Side-chain changes in a minibinder against a Corallococcus sicarius cellulase

This site on a cellulase from Corallococcus sicarius mixes strands and loops, with aromatic and aliphatic side chains lying close to charged ones. A binder faces the problem of covering the oily groups while offering partners to any polar groups it takes away from water.

The target sequence, which may be one domain of the enzyme, is: MTTALAMPASKRSSAAPLREPSDFNSGTSFTCNTKQPWAMNNTLSYGFAAASLAGKSESDVTCACYALKFTSGAVNGQTFVAQVINASMGAGSGENRFDLMIPGGGVGIFNGCQSQWRAPSDGWGARYGGVSSQSQCSQLPTQLQAGCNWRFGWFKNADNPTVTYRRVKCPAEIIARSVCKRKDE

The starting design, a 68-residue minibinder, is: RLEVPDPNASARYLGRRPLSDDPDRIVDVYEVTLDRDGRRDVFKVKVDVETGIIRPPSFSQTVRATPE

Structure prediction before any mutation:
Amino acid sequence: MTTALAMPASKRSSAAPLREPSDFNSGTSFTCNTKQPWAMNNTLSYGFAAASLAGKSESDVTCACYALKFTSGAVNGQTFVAQVINASMGAGSGENRFDLMIPGGGVGIFNGCQSQWRAPSDGWGARYGGVSSQSQCSQLPTQLQAGCNWRFGWFKNADNPTVTYRRVKCPAEIIARSVCKRKDE
Amino acid sequence: RLEVPDPNASARYLGRRPLSDDPDRIVDVYEVTLDRDGRRDVFKVKVDVETGIIRPPSFSQTVRATPE
Repeated sequence: MTTALAMPASKRSSAAPLREPSDFNSGTSFTCNTKQPWAMNNTLSYGFAAASLAGKSESDVTCACYALKFTSGAVNGQTFVAQVINASMGAGSGENRFDLMIPGGGVGIFNGCQSQWRAPSDGWGARYGGVSSQSQCSQLPTQLQAGCNWRFGWFKNADNPTVTYRRVKCPAEIIARSVCKRKDE
Repeated sequence: RLEVPDPNASARYLGRRPLSDDPDRIVDVYEVTLDRDGRRDVFKVKVDVETGIIRPPSFSQTVRATPE
């Protein structure tokens, strides 16, 4: 159409990242999503996740924020406030879990980063582990490097740590990035 | 139908539903289990019914969670 459409958030180039409003239910790999974690201080970070929570539907968790306090590994005692931007249907066991959106991990079975970012066929680093050191984060597109560096810095390269969690009001800093705010907050 | 080309992985069909933020777009949702190196990873994959485009999951950090 000749009408100026709503300004595209990402860009006009061929290597455009995931579009912000469509990431929740139509995003690609969490290992190359522009919704990335960042540190507020040495014990607090903000970021994004998918969630599967017992007794909760997709509408219950969409754009809700949860404070995750790590209970294992080198990150024990640190807090990560995540907005849920992708609902999980879970494994059917009633297990509570979050899947954190952190760039630089492995692409796994399905390389969603190849079409979006022209990643190598096995992704950046190993297919099932991604980059193995902070210096390798420079292999990622510039737009994804900050979250990759966060993985090795603040997150101390933790490996599937455990957490306790509670629902919290979403910090304004998170809403500004996701452009998703629940009506009940 | 989702093909899973890794012998350590399997998929379970969870159902077909519209996307919550784009109700005109219908996806098939699968739960994929990958048992590798003593680890079991469970994640969701959505397949666009119209285009066949796979919307892959995260192989980022999966954190098991206990309510406070």

Every structure and every effect on binding described here comes from computation, not experiment. Each trial alters the reference, meaning the best design so far, and is compared with it. Target residues are labelled as such, and all others belong to the binder.

Consider first R12→S in strand 1 with S20→Q in a loop. Relative to the starting design, predicted affinity is neither raised nor lowered. Position 12 has no lasting contact with the target either way, while position 20 trades a hydrogen bond to target E58 for packing against the same residue. Neither change is kept.

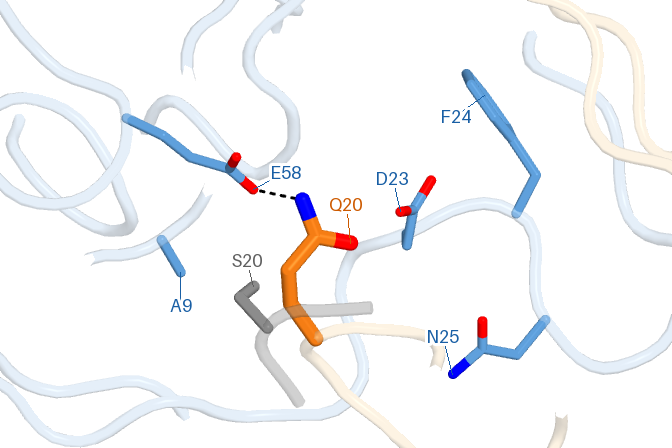
S20→Q is shown with the old side chain gray, the new one orange, and target residues including F24, N25 and E58 blue. These views use one predicted model apiece and draw its polar contacts as dashes; a bond that most other predictions lack is treated as absent in the text.

Under P56→H in strand 4, with T62→I and V63→L in strand 5, modelled binding is better. H56 still lies against target F110 and adds a hydrogen bond to its backbone, though contact with target G112 goes. I62 packs against target D99 where threonine made a hydrogen bond. L63 keeps its backbone pairing with target F98 and lies among target L100, N160, P161 and V163. The longer leucine may fill this largely nonpolar patch more fully, but the trial cannot divide the credit. All three changes enter the reference.

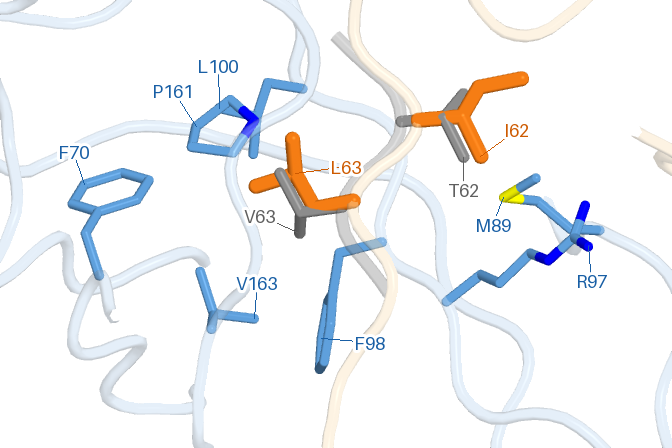
V63→L and T62→I appear with target residues including R97, F98, L100, P161 and V163.

The variant with L2→R in a loop, F43→V in strand 3 and P67→R in strand 5 is predicted to leave the binder less able to bind. R2 loses leucine's contact with target F110, which V43 now touches, and R67 rests on target Y165 as proline did. The binder also shifts, taking D6 and R36 off target Y128. Putting a charge in place of a nonpolar partner for an aromatic ring may contribute, but the shift clouds the cause. The reference stands.

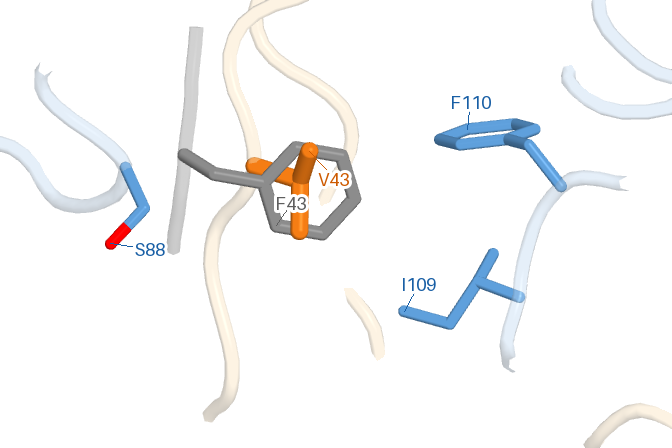
F43→V is shown near target S88, I109 and F110, with the old binder laid onto the new pose.

For the R55→Y variant, in strand 4, computed affinity holds steady. Arginine lies against target F24 and hydrogen-bonds to its backbone, whereas tyrosine leans on target T28. The two arrangements seem to be worth about the same, and R55 stays.

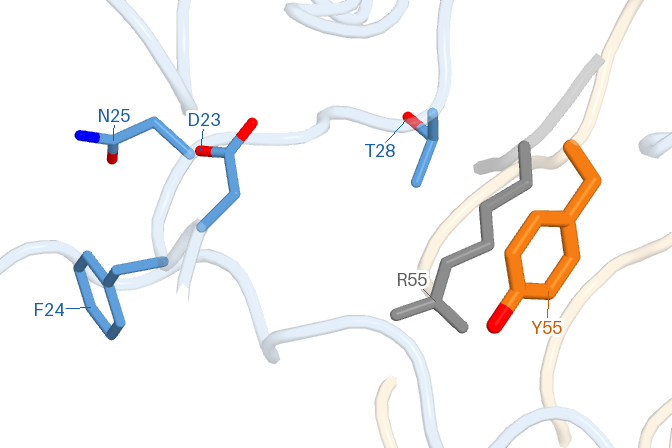
R55→Y appears beside target D23, F24, N25 and T28.

With K44→L in strand 3 and I53→E in strand 4, the binder is expected to bind as before. L44 settles against target S88, which lysine only grazed. E53 keeps isoleucine's contact with target T28, adds a hydrogen bond to it, and reaches target F24 and G27. Added contacts need not help, perhaps here because drawing a carboxylate out of water has a cost. Neither change is carried forward.

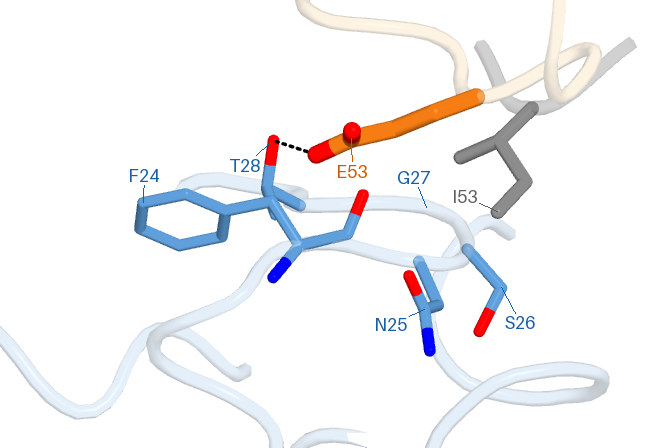
I53→E is shown with the target stretch from F24 to T28.

Consider I54→V, also in strand 4. Relative to the reference, predicted affinity is essentially unchanged. Both side chains touch target F110, and a new backbone hydrogen bond to target T28 comes with the loss of contact between F59 and target G108. Isoleucine's extra carbon appears to matter little, and the reference retains I54.

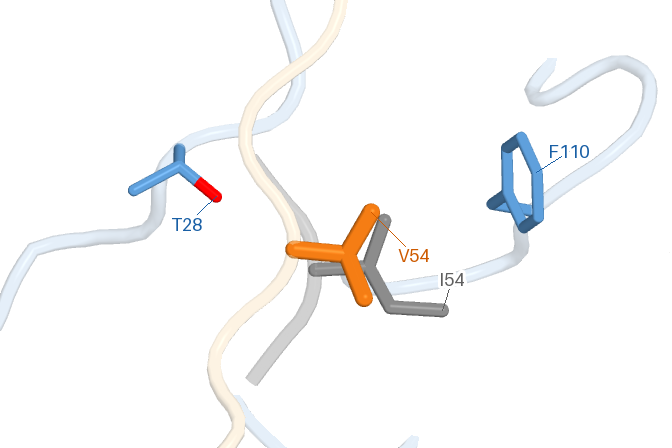
I54→V appears with target T28 and F110.

Under D21→L in a loop and K44→L in strand 3, predicted binding is better. Aspartate hardly reaches the target, but L21 rests against target F24 and T62, while L44 meets target S88 and M89. The gain comes despite lost hydrogen bonds from H56 and S58, and plausibly reflects nonpolar packing replacing loosely placed charges. Since K44→L brought no gain alongside I53→E, L21 is the likelier contributor, though neither leucine is tested alone. Both join the reference.

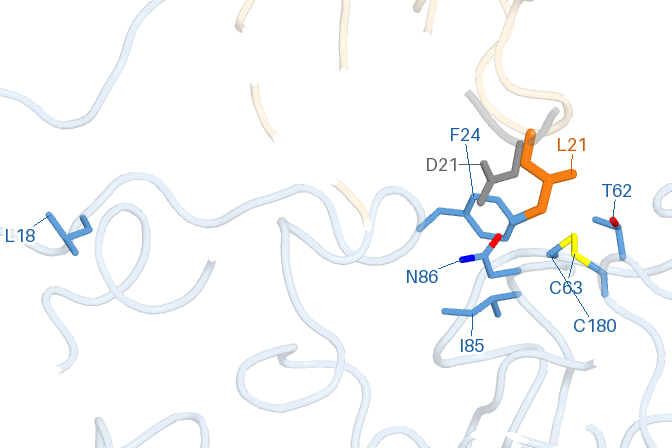
D21→L is shown among target residues including L18, F24, T62, I85 and N86.

The S58→P variant, in the loop after strand 4, is predicted to leave the binder far better able to bind. Serine touches target F30, while proline fits against target F30, D99, L100 and M101. Elsewhere, R64 gains a salt bridge with target E95. Proline's ring offers nonpolar surface and restricts the backbone, so it may both fill this spot and hold the loop in a suitable shape. P58 is carried forward.

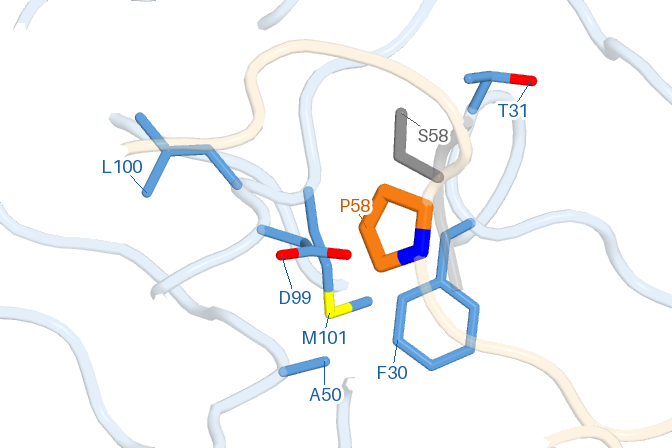
S58→P appears with target residues including F30, D99, L100 and M101.

For the variant with F43→I in strand 3 and E68→Y at the chain's end, modelled affinity declines. Position 43 only brushes the target in either form. Y68 preserves the backbone pairing with target Y165 and spreads over target T164 to R166, but cannot make glutamate's salt bridge with target R166. That lost charge pair is a plausible cause, although P58 also slips away from target L100 and M101. Both changes are dropped.

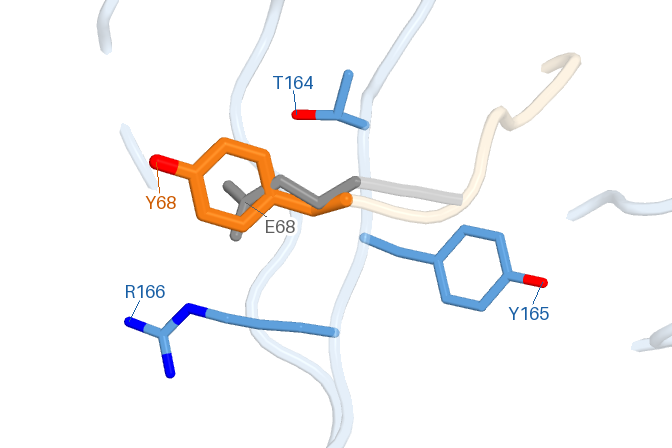
E68→Y is shown beside target T164, Y165 and R166.

With Q61→P, in the loop leading into strand 5, the binder is expected to bind far less readily. Proline retains the backbone bond with target L100 and the packing against target L100, I102 and F155. It loses the hydrogen bonds from glutamine's side chain to the backbone of target A158 and N160, and a bond from its own backbone to target N160. Proline has no hydrogen-bond donor, which probably explains why a residue favored at position 58 fares poorly here. Q61 stays.

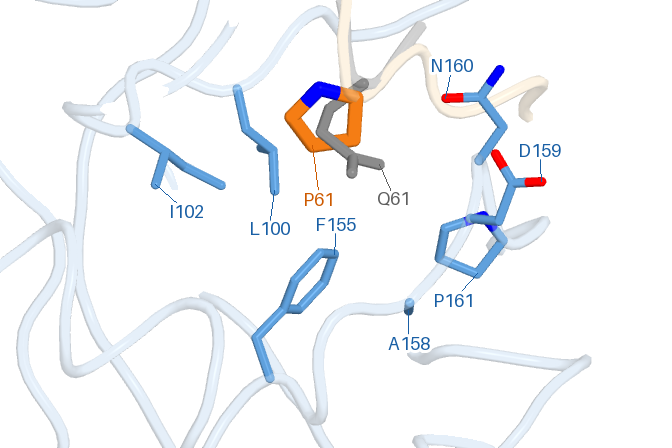
Q61→P appears among target residues including L100, I102, F155, A158 and N160.

Consider L34→M in strand 2, V42→Y in strand 3 and the loop change Q61→Y. Relative to the reference, predicted affinity is greatly lowered. M34 keeps leucine's contacts with target I109 and Y128, and Y42 adds contact with target A91 and G92. Y61 forms hydrogen bonds with target G105 and R151 but abandons those with target A158 and N160. The same loss accompanies proline, suggesting that these particular bonds are hard to replace, though the other changes may contribute. None is kept.

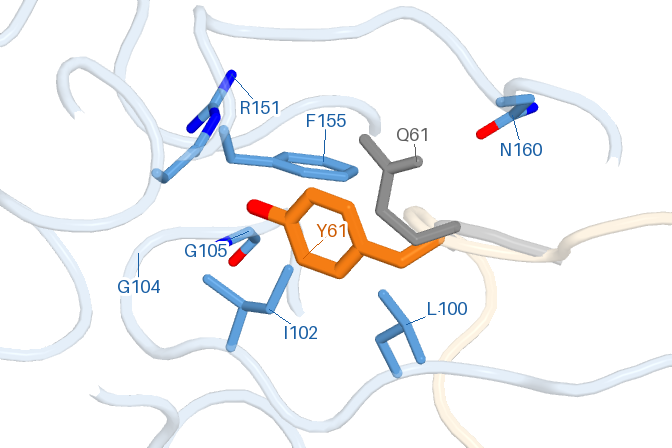
Q61→Y is shown with target residues including L100, I102, G105, R151 and N160.

Under the loop change S20→V, computed binding is better. Serine in this reference only skims target E58, whereas valine nestles against target E58, S59 and T62. Glutamine, tried in an earlier design and with another change, touched only target E58 and brought no gain. A compact, branched side chain may therefore fit better against the carbon atoms of these polar residues. V20 enters the reference.

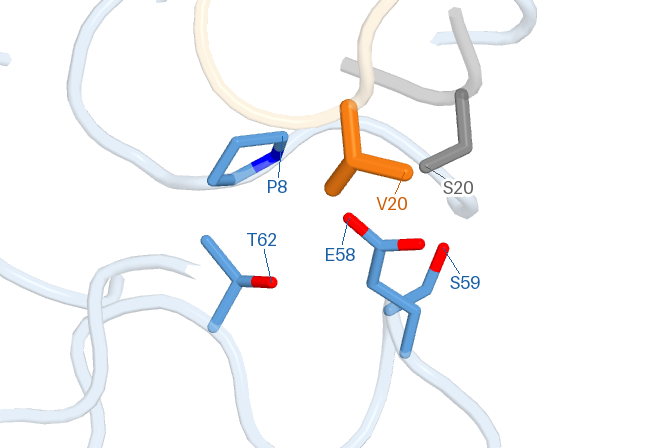
S20→V appears near target P8, E58, S59 and T62.

The A65→R variant, in strand 5, is predicted to leave the binder far less able to bind. Alanine pairs its backbone with target N96 and tucks its methyl group among target N96, F98 and Y165. Arginine keeps only the contact with target Y165. Its long, charged side chain probably cannot fit where the backbones approach so closely. The reference retains A65.

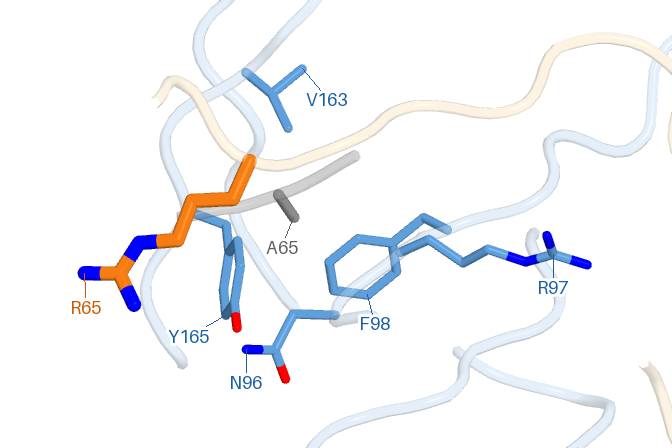
A65→R is shown with target N96, R97, F98, V163 and Y165.

For the variant with L44→K in strand 3 and L63→V in strand 5, both returns to starting residues, modelled affinity declines sharply. K44 still touches target M89 but loses the backbone pairing that L44 makes with target S88 in this reference. V63 keeps most of leucine's contacts, losing the one with target N160. These modest local differences do not fully explain so large a drop, and neither change is isolated. Both leucines stay.

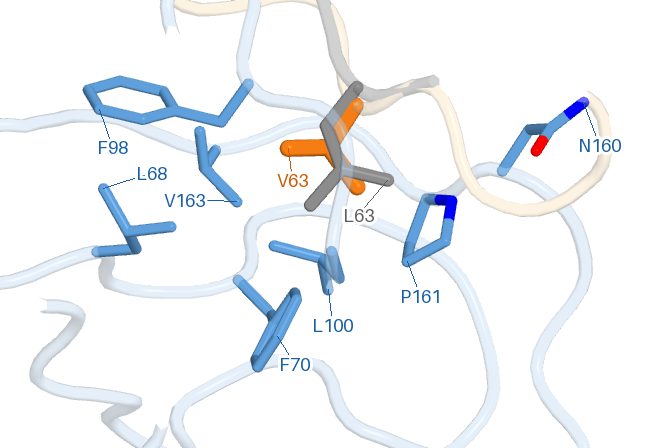
L63→V appears among target residues including F98, L100, N160, P161 and V163.

With H56→Y in strand 4 and L63→W in strand 5, the binder is expected to bind much less readily. Y56 gives up histidine's contacts with target S29 and F110 and scarcely meets the target. W63 keeps the backbone pairing with target F98 and reaches target F70, but leaves target V163. Elsewhere, L44 loses its pairing with target S88. Tryptophan may be too bulky, though the losses at position 56 could matter as much. Neither change is kept.

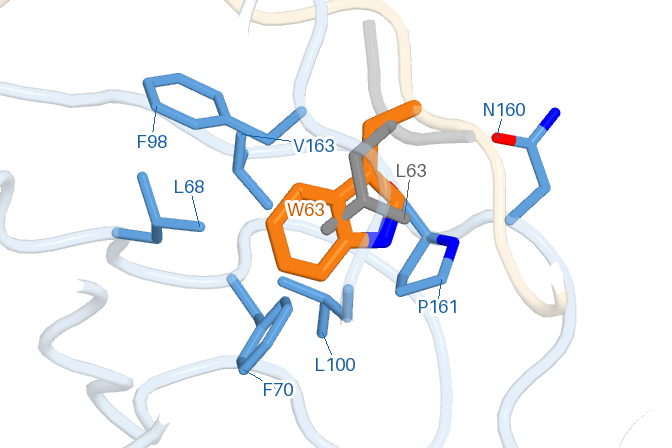
L63→W is shown among target residues including F70, F98, L100, P161 and V163.

The best design overall carries S20→V, D21→L, K44→L, P56→H, S58→P, T62→I and V63→L. It is predicted to bind far better than the starting design, and its interface is modelled with confidence.

Its sequence is: RLEVPDPNASARYLGRRPLVLDPDRIVDVYEVTLDRDGRRDVFLVKVDVETGIIRHPPFSQILRATPE

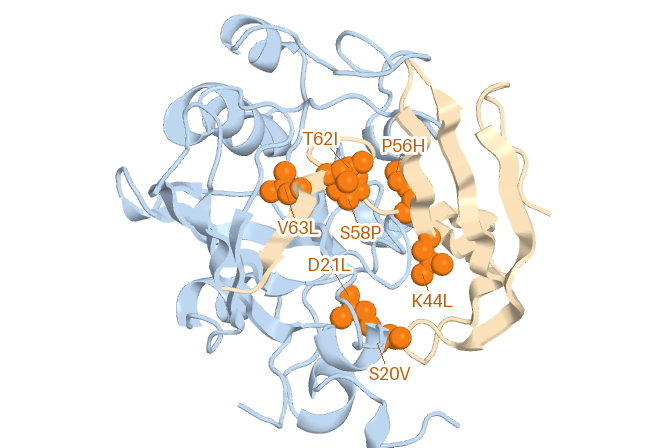
The whole final complex is shown with the target pale blue, the binder pale orange, and side chains that differ from the start as orange spheres.

Against this target, the predictions favor a binder whose residues 61 to 68 pair their backbone with target N96, F98, L100, V163 and Y165. Along that stretch they prefer glutamine at 61 for its hydrogen bonds and a small side chain at 65. On the less certain evidence of combined changes, they also prefer a medium aliphatic residue at 63 and an acid at 68, facing target R166.

Beyond that stretch, the predictions favor compact nonpolar packing, most clearly proline at 58 and valine at 20. Leucines at 21 and 44 are supported as a pair, and histidine at 56 and isoleucine at 62 only as part of a group. Keeping target I109, F110 and Y128 covered also appears useful, while the changes tried at 53 to 55 make little difference. The changes to avoid are those that sacrifice the hydrogen bonds of Q61 or put a long, charged residue at 65, and probably those that shrink or greatly enlarge L63 or remove the charge at 68.